Substitutions in a minibinder designed against desulfoferrodoxin

The starting design is a helical minibinder of 86 residues, modelled against desulfoferrodoxin from Eubacteriales. It rests mainly on the target's loops, using its second, third and fourth helices and its C-terminus.

Target sequence: MLFYRCSRCGNFITFLTEKTAVTPVCCGETMTELTANTTDAAQEKHVPVLERSGNTVTVRVGSAAHPMLDAHYIRFIILETNKGYQKRDLKPNEAPCAVFALAEGEEPTAAYEYCNLHGLWRAEL

Starting binder sequence: NDEELFERMMSIIEEVGDEVFGGVSEEDKEEMREFLREEFDTARRIMENQGITFEKFRAMQRLIFRLAKEKGGVPAYYEIMRDMLR

Structure prediction before any mutation:
Amino acid sequence: MLFYRCSRCGNFITFLTEKTAVTPVCCGETMTELTANTTDAAQEKHVPVLERSGNTVTVRVGSAAHPMLDAHYIRFIILETNKGYQKRDLKPNEAPCAVFALAEGEEPTAAYEYCNLHGLWRAEL
Amino acid sequence: NDEELFERMMSIIEEVGDEVFGGVSEEDKEEMREFLREEFDTARRIMENQGITFEKFRAMQRLIFRLAKEKGGVPAYYEIMRDMLR
């Protein structure tokens, strides 16, 4: 998946279909692509951990639980599958965790999480 | 301009600390200044990457100081800030 964010207004996008050669502009500037796992932050708090049990995937952020404070929290978790993706929004004071149900024939492939301070992080199953 | 950014961030921290705690000692303010000096590059990068304005920084500091007041005062402030920066 491709992710773009505007540092001025915080607009956050992905493409529902393949991106063209044109990169979107927001607030008068070309939007910045977010590259997963590239910020200088604690990996044990940010790299998602995926556990599958039957038709359920649990994604925790991370192996050490990330803070969920109003000023510092995980905004969402995405489970990427062979069928598309599922997204769970998180709020401050929730556990840094999401549980996903798999449809028939749906196979999990990766997870993403976004920290409001430390950016985008990804793990493969 | 890094010195100007640092001093403006410190001014916000001190003002908000005084507001929320009803006063912060000069010793504690000096220690907060040393803390920010040590973490300045990290804090600056986060503010730039995320588009955190001084207005947002002030609002975030108010949230941090209110939580710190509930959890143990100045020592809790440093614990929360360390977790935010890593």

On binder helix 2, Arg45 forms a salt bridge with target Asp40, Ile46 packs against target Leu117, and Gln50 reaches target Arg5 and Tyr114. On helix 3, Met60 and Leu67 rest against target Ala71 and Leu69, respectively. At the end of the binder, Asp83, Met84 and Arg86 make backbone hydrogen bonds with target Lys45, His118 and Ala42, in that order.

All structures and effects described here are computed predictions, and none has been verified by experiment. Each mutant is compared with the parent sequence, the best design up to that point.

The first mutant combines Gln50Asn and Arg86Leu and is expected to reduce affinity greatly. In the parent sequence, Gln50 hydrogen-bonds to target Tyr114, makes a backbone hydrogen bond with Arg5, and packs against Asn116 and Leu117, while Arg86 pairs its backbone with that of target Ala42. The mutant cannot be placed reliably on the target, and the loss cannot be assigned to either substitution alone.

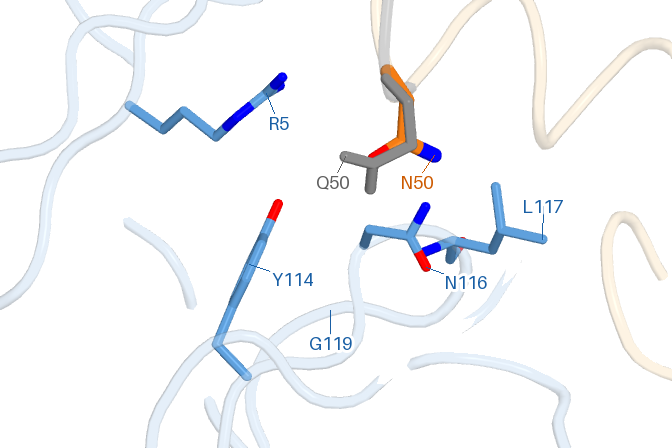
Gln50Asn laid onto the parent's pose near target Arg5, Tyr114, Asn116 and Leu117, with the old side chain gray, the new one orange and target residues blue. Only one of the repeated predictions is pictured each time, with dashes for its possible hydrogen bonds; the text goes by what most predictions agree on, which may be fewer bonds.

Met84His is also expected to lower affinity sharply. Binder Met84 lies against target Ala71, His72 and Leu117, whereas the histidine mutant finds no dependable binding position. A polar imidazole probably suits this largely nonpolar patch poorly.

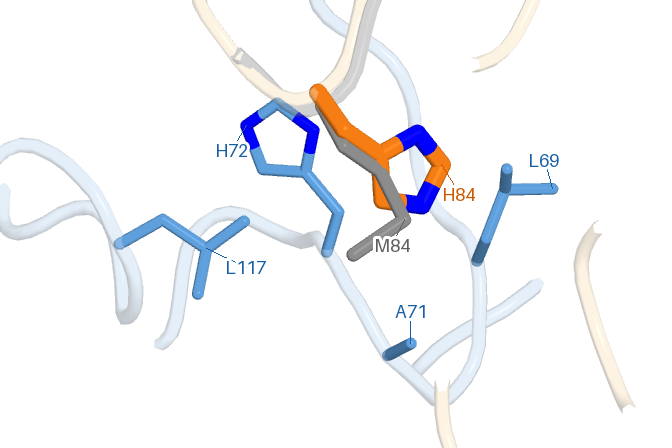
Met84His beside target Leu69, Ala71, His72 and Leu117.

With Gln50Ser, a large drop in affinity is expected. The binder's placement again becomes uncertain. Serine can form hydrogen bonds, but is probably too short to reach target Tyr114 and cover Asn116 and Leu117 as glutamine does.

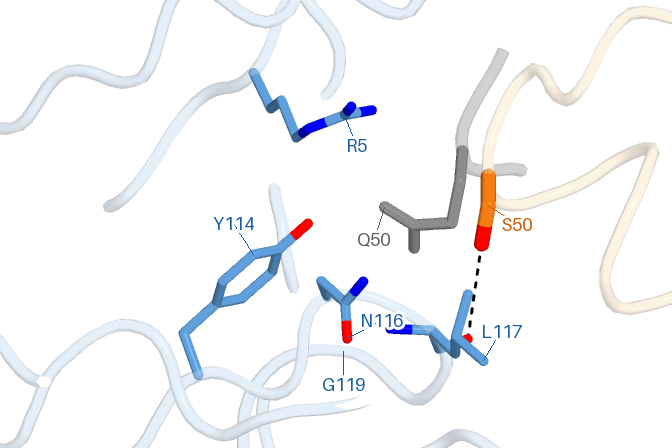
Gln50Ser near target Arg5, Tyr114, Asn116 and Leu117.

Asp83Glu is expected to enhance affinity. Glutamate keeps the backbone hydrogen bond with target Lys45, adds a salt bridge to that lysine, and packs against target Pro67. The charge is unchanged, so the extra methylene probably helps by bringing the carboxylate within reach. This mutant becomes the parent sequence.

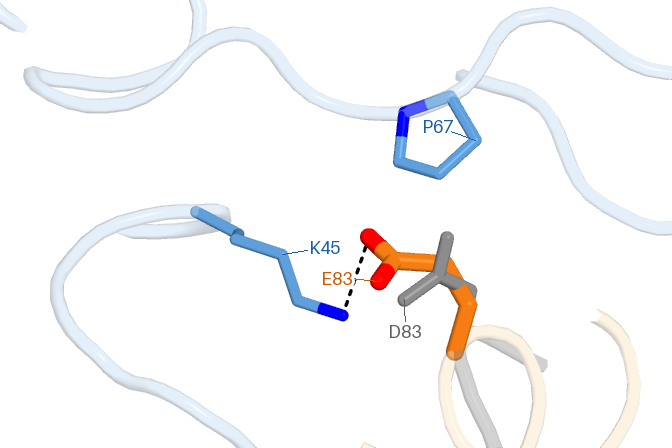
Asp83Glu with target Lys45 and Pro67.

Glu48Gln should leave affinity essentially unchanged. Both side chains only graze target Ser7, so the charge at this helix 2 position seems to matter little. Glu48 stays.

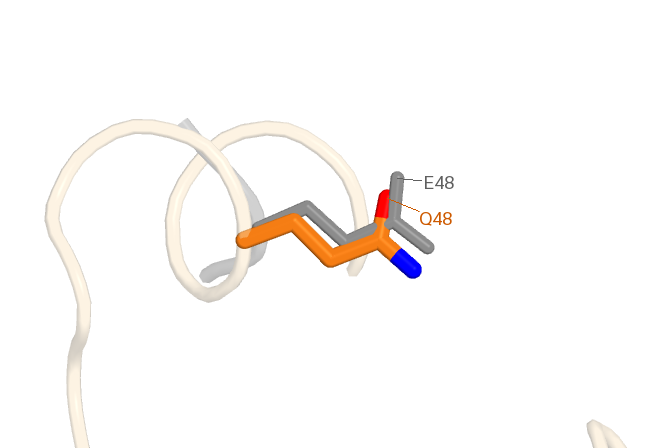
Glu48Gln, with no target residue close enough to be drawn.

Leu63Glu, on helix 3, is expected to enhance affinity greatly. Leucine simply packs against target Asp70. Glutamate packs against both Leu69 and Asp70 and hydrogen-bonds to the backbone of Asp70 and Ala71. Elsewhere, binder Asn49 gains a backbone hydrogen bond with target Arg5. Exposed backbone NH groups in a loop are good partners for a carboxylate, and these bonds apparently outweigh repulsion from the Asp70 side chain. Glu63 joins Glu83 in the parent sequence.

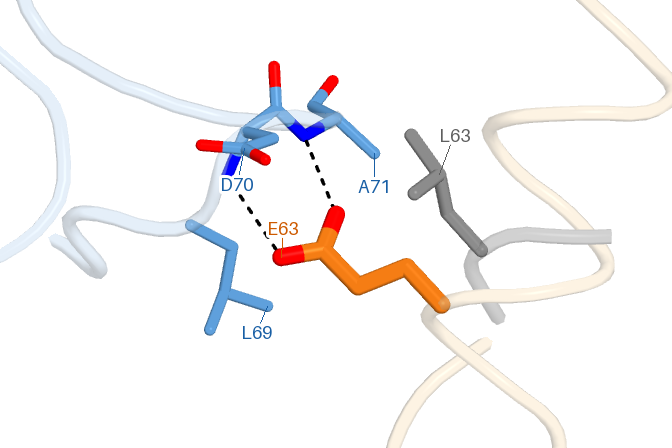
Leu63Glu with target Leu69, Asp70 and Ala71.

Reduced affinity is expected from Arg86Met. In the current parent sequence, the binder's terminal arginine forms a salt bridge with target Asp40. Methionine keeps the backbone pairing with target Ala42 and packs against that residue, but this seems a poor exchange for the charge pair.

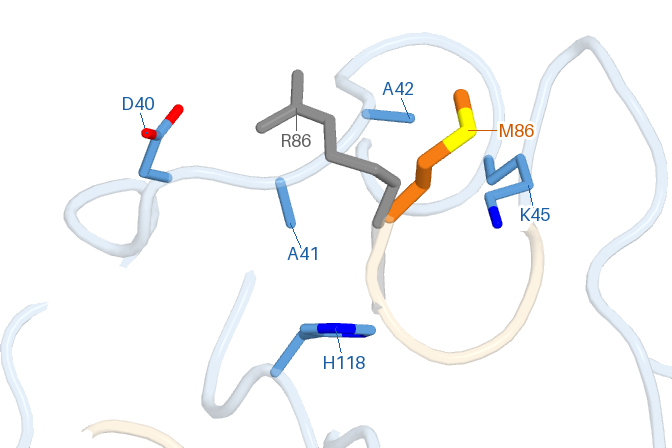
Arg86Met near target Asp40, Ala42, Lys45 and His118.

Glu83Trp is expected to cut affinity substantially. The salt bridge and backbone hydrogen bond with target Lys45 disappear, as does the packing on Pro67, leaving a new backbone hydrogen bond with target His72. A bulky, neutral ring evidently cannot replace an acid facing the lysine.

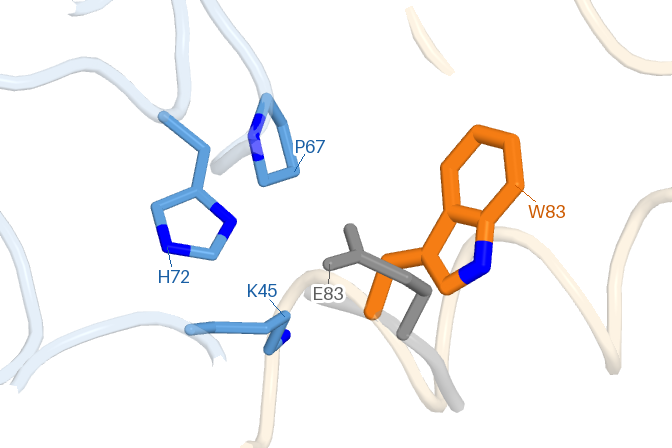
Glu83Trp with target Lys45, Pro67 and His72.

For Glu63Lys, the expectation is much lower affinity. Although lysine is opposite in charge to target Asp70, it only packs against that residue and forms no salt bridge. The hydrogen bonds to the loop backbone and the contact with Leu69 are lost, and binder Met60 leaves target Ala71. Accepting hydrogen bonds appears to matter more here than complementing the nearest charge.

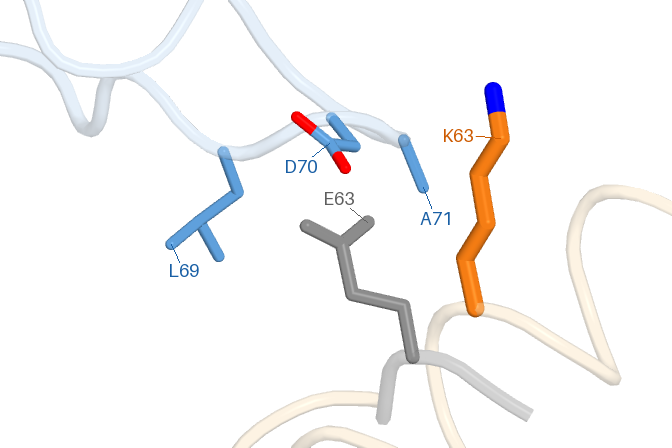
Glu63Lys with target Leu69, Asp70 and Ala71.

Gly51Lys is expected to reduce affinity. Lysine packs against target Ser7, which glycine hardly reaches, but binder Asn49 and Gln50 both lose their backbone hydrogen bonds with target Arg5. Glycine, in the loop just after helix 2, may allow a backbone shape that keeps these neighbors in place.

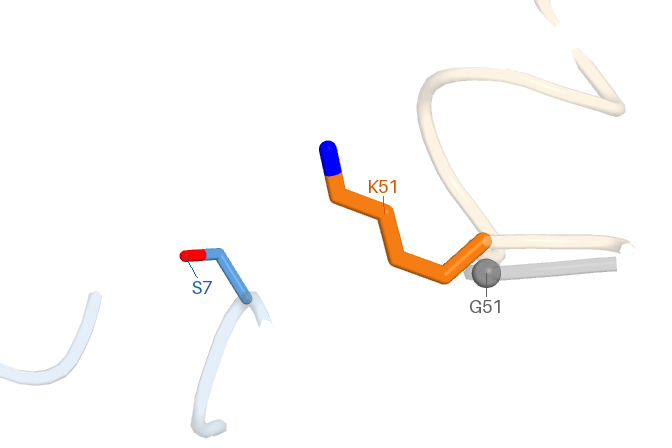
Gly51Lys beside target Ser7.

Together, Leu67Val and Met84Trp are expected to enhance affinity. The smaller valine nearly withdraws from target Leu69. Tryptophan keeps the packing on target Leu117 and the backbone hydrogen bond with His118, but gives up Ala71 and His72. Binder Arg86 gains a backbone hydrogen bond with His118, while Glu83 loses its own with Lys45 and keeps the salt bridge. These mixed changes do not clearly explain the gain, and neither substitution can be credited separately. Both enter the parent sequence.

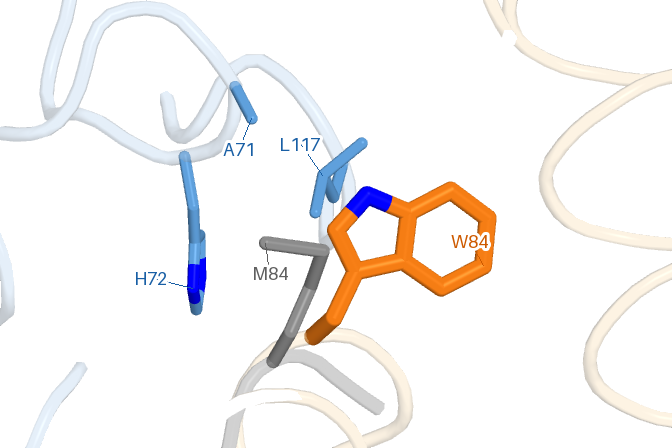
Met84Trp, from the mutant also carrying Leu67Val, near target Ala71, His72 and Leu117.

Trp84Phe is expected to bring a steep fall in affinity. Phenylalanine touches more of the target, adding Leu69, Ala71 and His72 to Leu117, yet binder Arg86 loses its backbone hydrogen bond with His118. The larger indole may hold the binder's C-terminus in a better position. Wider contact is not necessarily a better fit.

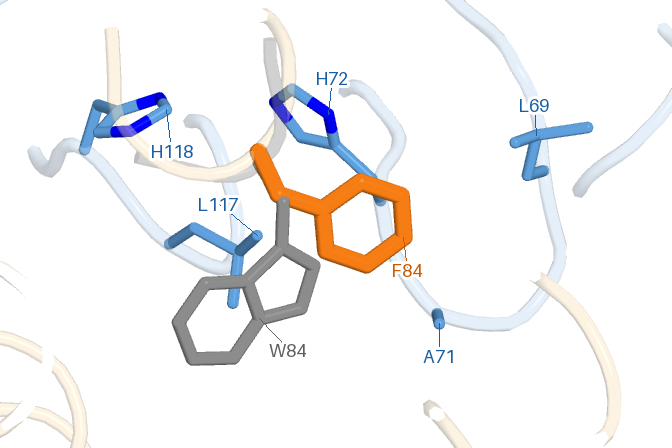
Trp84Phe with target Leu69, Ala71, His72, Leu117 and His118.

No appreciable change in affinity is expected from Arg82Lys. Neither side chain makes lasting contact with the target from this helix 4 position, and the positive charge is conserved. Arg82 is retained.

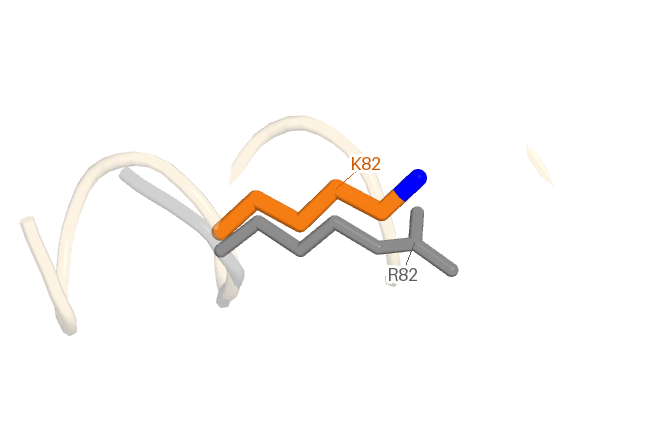
Arg82Lys, with no target residue near enough to be shown.

Pairing Glu63Leu with Arg86Phe is expected to reduce affinity markedly. Leucine removes the carboxylate that binds the backbone of target Asp70 and Ala71, and phenylalanine replaces an arginine that has backbone hydrogen bonds with Ala42 and His118. No reliable complex emerges. The result agrees with the earlier single substitutions at both positions, although their shares cannot be separated.

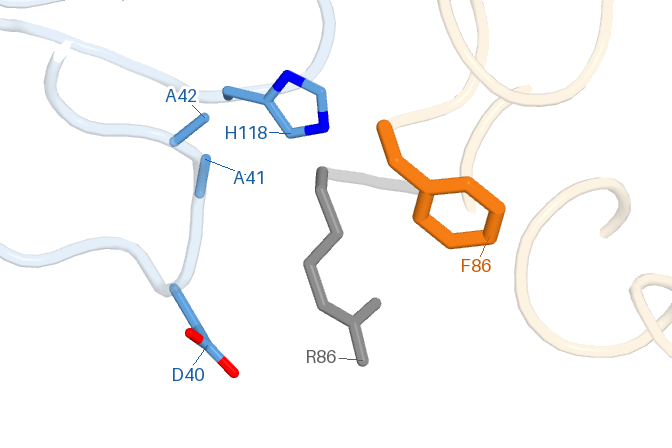
Arg86Phe, from the mutant also carrying Glu63Leu, near target Asp40, Ala41, Ala42 and His118.

A mutant with Glu83Arg and Trp84Phe has far lower expected affinity. Its position on the target is unresolved. Arginine puts a positive charge where glutamate pairs with target Lys45, which is probably unfavorable, but Trp84Phe is costly by itself and could account for much of the loss.

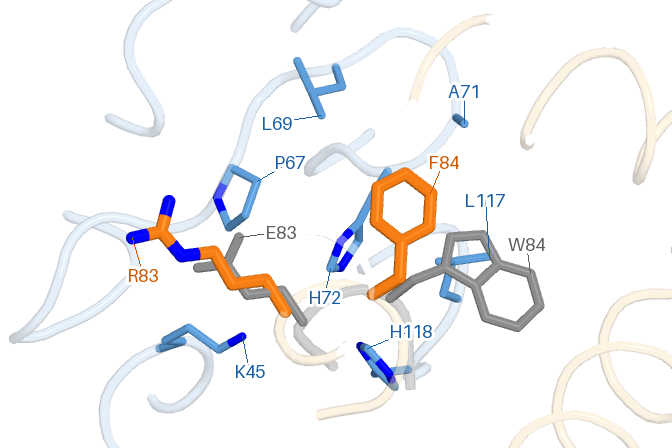
Glu83Arg and Trp84Phe near target Lys45, Pro67, His72, Leu117 and His118.

Glu63Tyr is expected to reduce affinity severely. The modelled binder no longer settles in a trustworthy position. A large ring with a neutral hydroxyl is probably unable to reproduce the carboxylate's fit against the backbone of target Asp70 and Ala71.

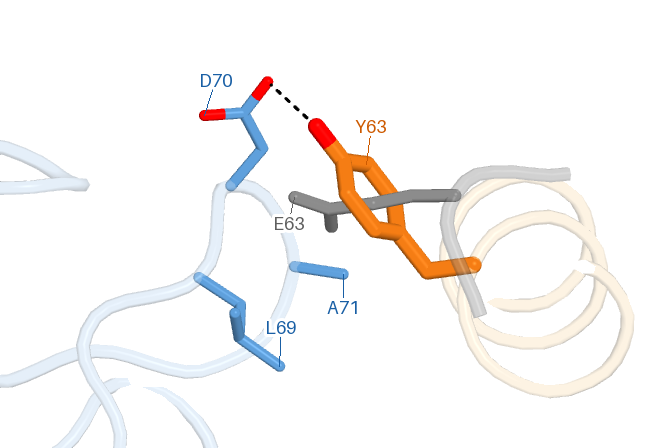
Glu63Tyr near target Leu69, Asp70 and Ala71.

The best design carries Leu63Glu, Leu67Val, Asp83Glu and Met84Trp. Its interface is modelled with confidence, and it is expected to have much higher affinity than the starting design.

Final binder sequence: NDEELFERMMSIIEEVGDEVFGGVSEEDKEEMREFLREEFDTARRIMENQGITFEKFRAMQREIFRVAKEKGGVPAYYEIMREWLR

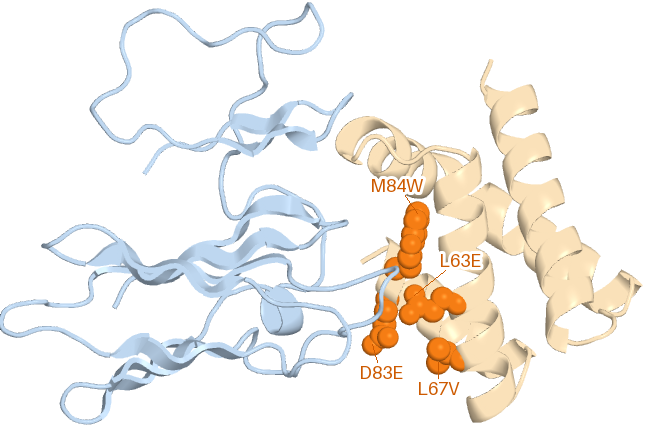
The final complex, with the target pale blue, the binder pale orange and the side chains that differ from the start as orange spheres.

Against this target, the predictions favor glutamate at binder position 63 to accept hydrogen bonds from the backbone of target Asp70 and Ala71, and glutamate at 83 to reach Lys45. They favor tryptophan at 84 against target Leu117, at least alongside Val67, and a full-length glutamine at 50 to reach Tyr114, with Gly51 beside it. Arginine is preferred at 86, though its salt bridge with target Asp40 is absent from the final model. Binder Ile46 and Met60 supply nonpolar packing on target Leu117 and Ala71 but remain untested, while positions 48 and 82 tolerate conservative changes.

The predictions argue against shortening Gln50, placing lysine at 51, replacing either glutamate with a basic or bulky neutral residue, using histidine or phenylalanine at 84, and making position 86 hydrophobic. They favor preserving hydrogen bonds to the target over simply touching more of its surface.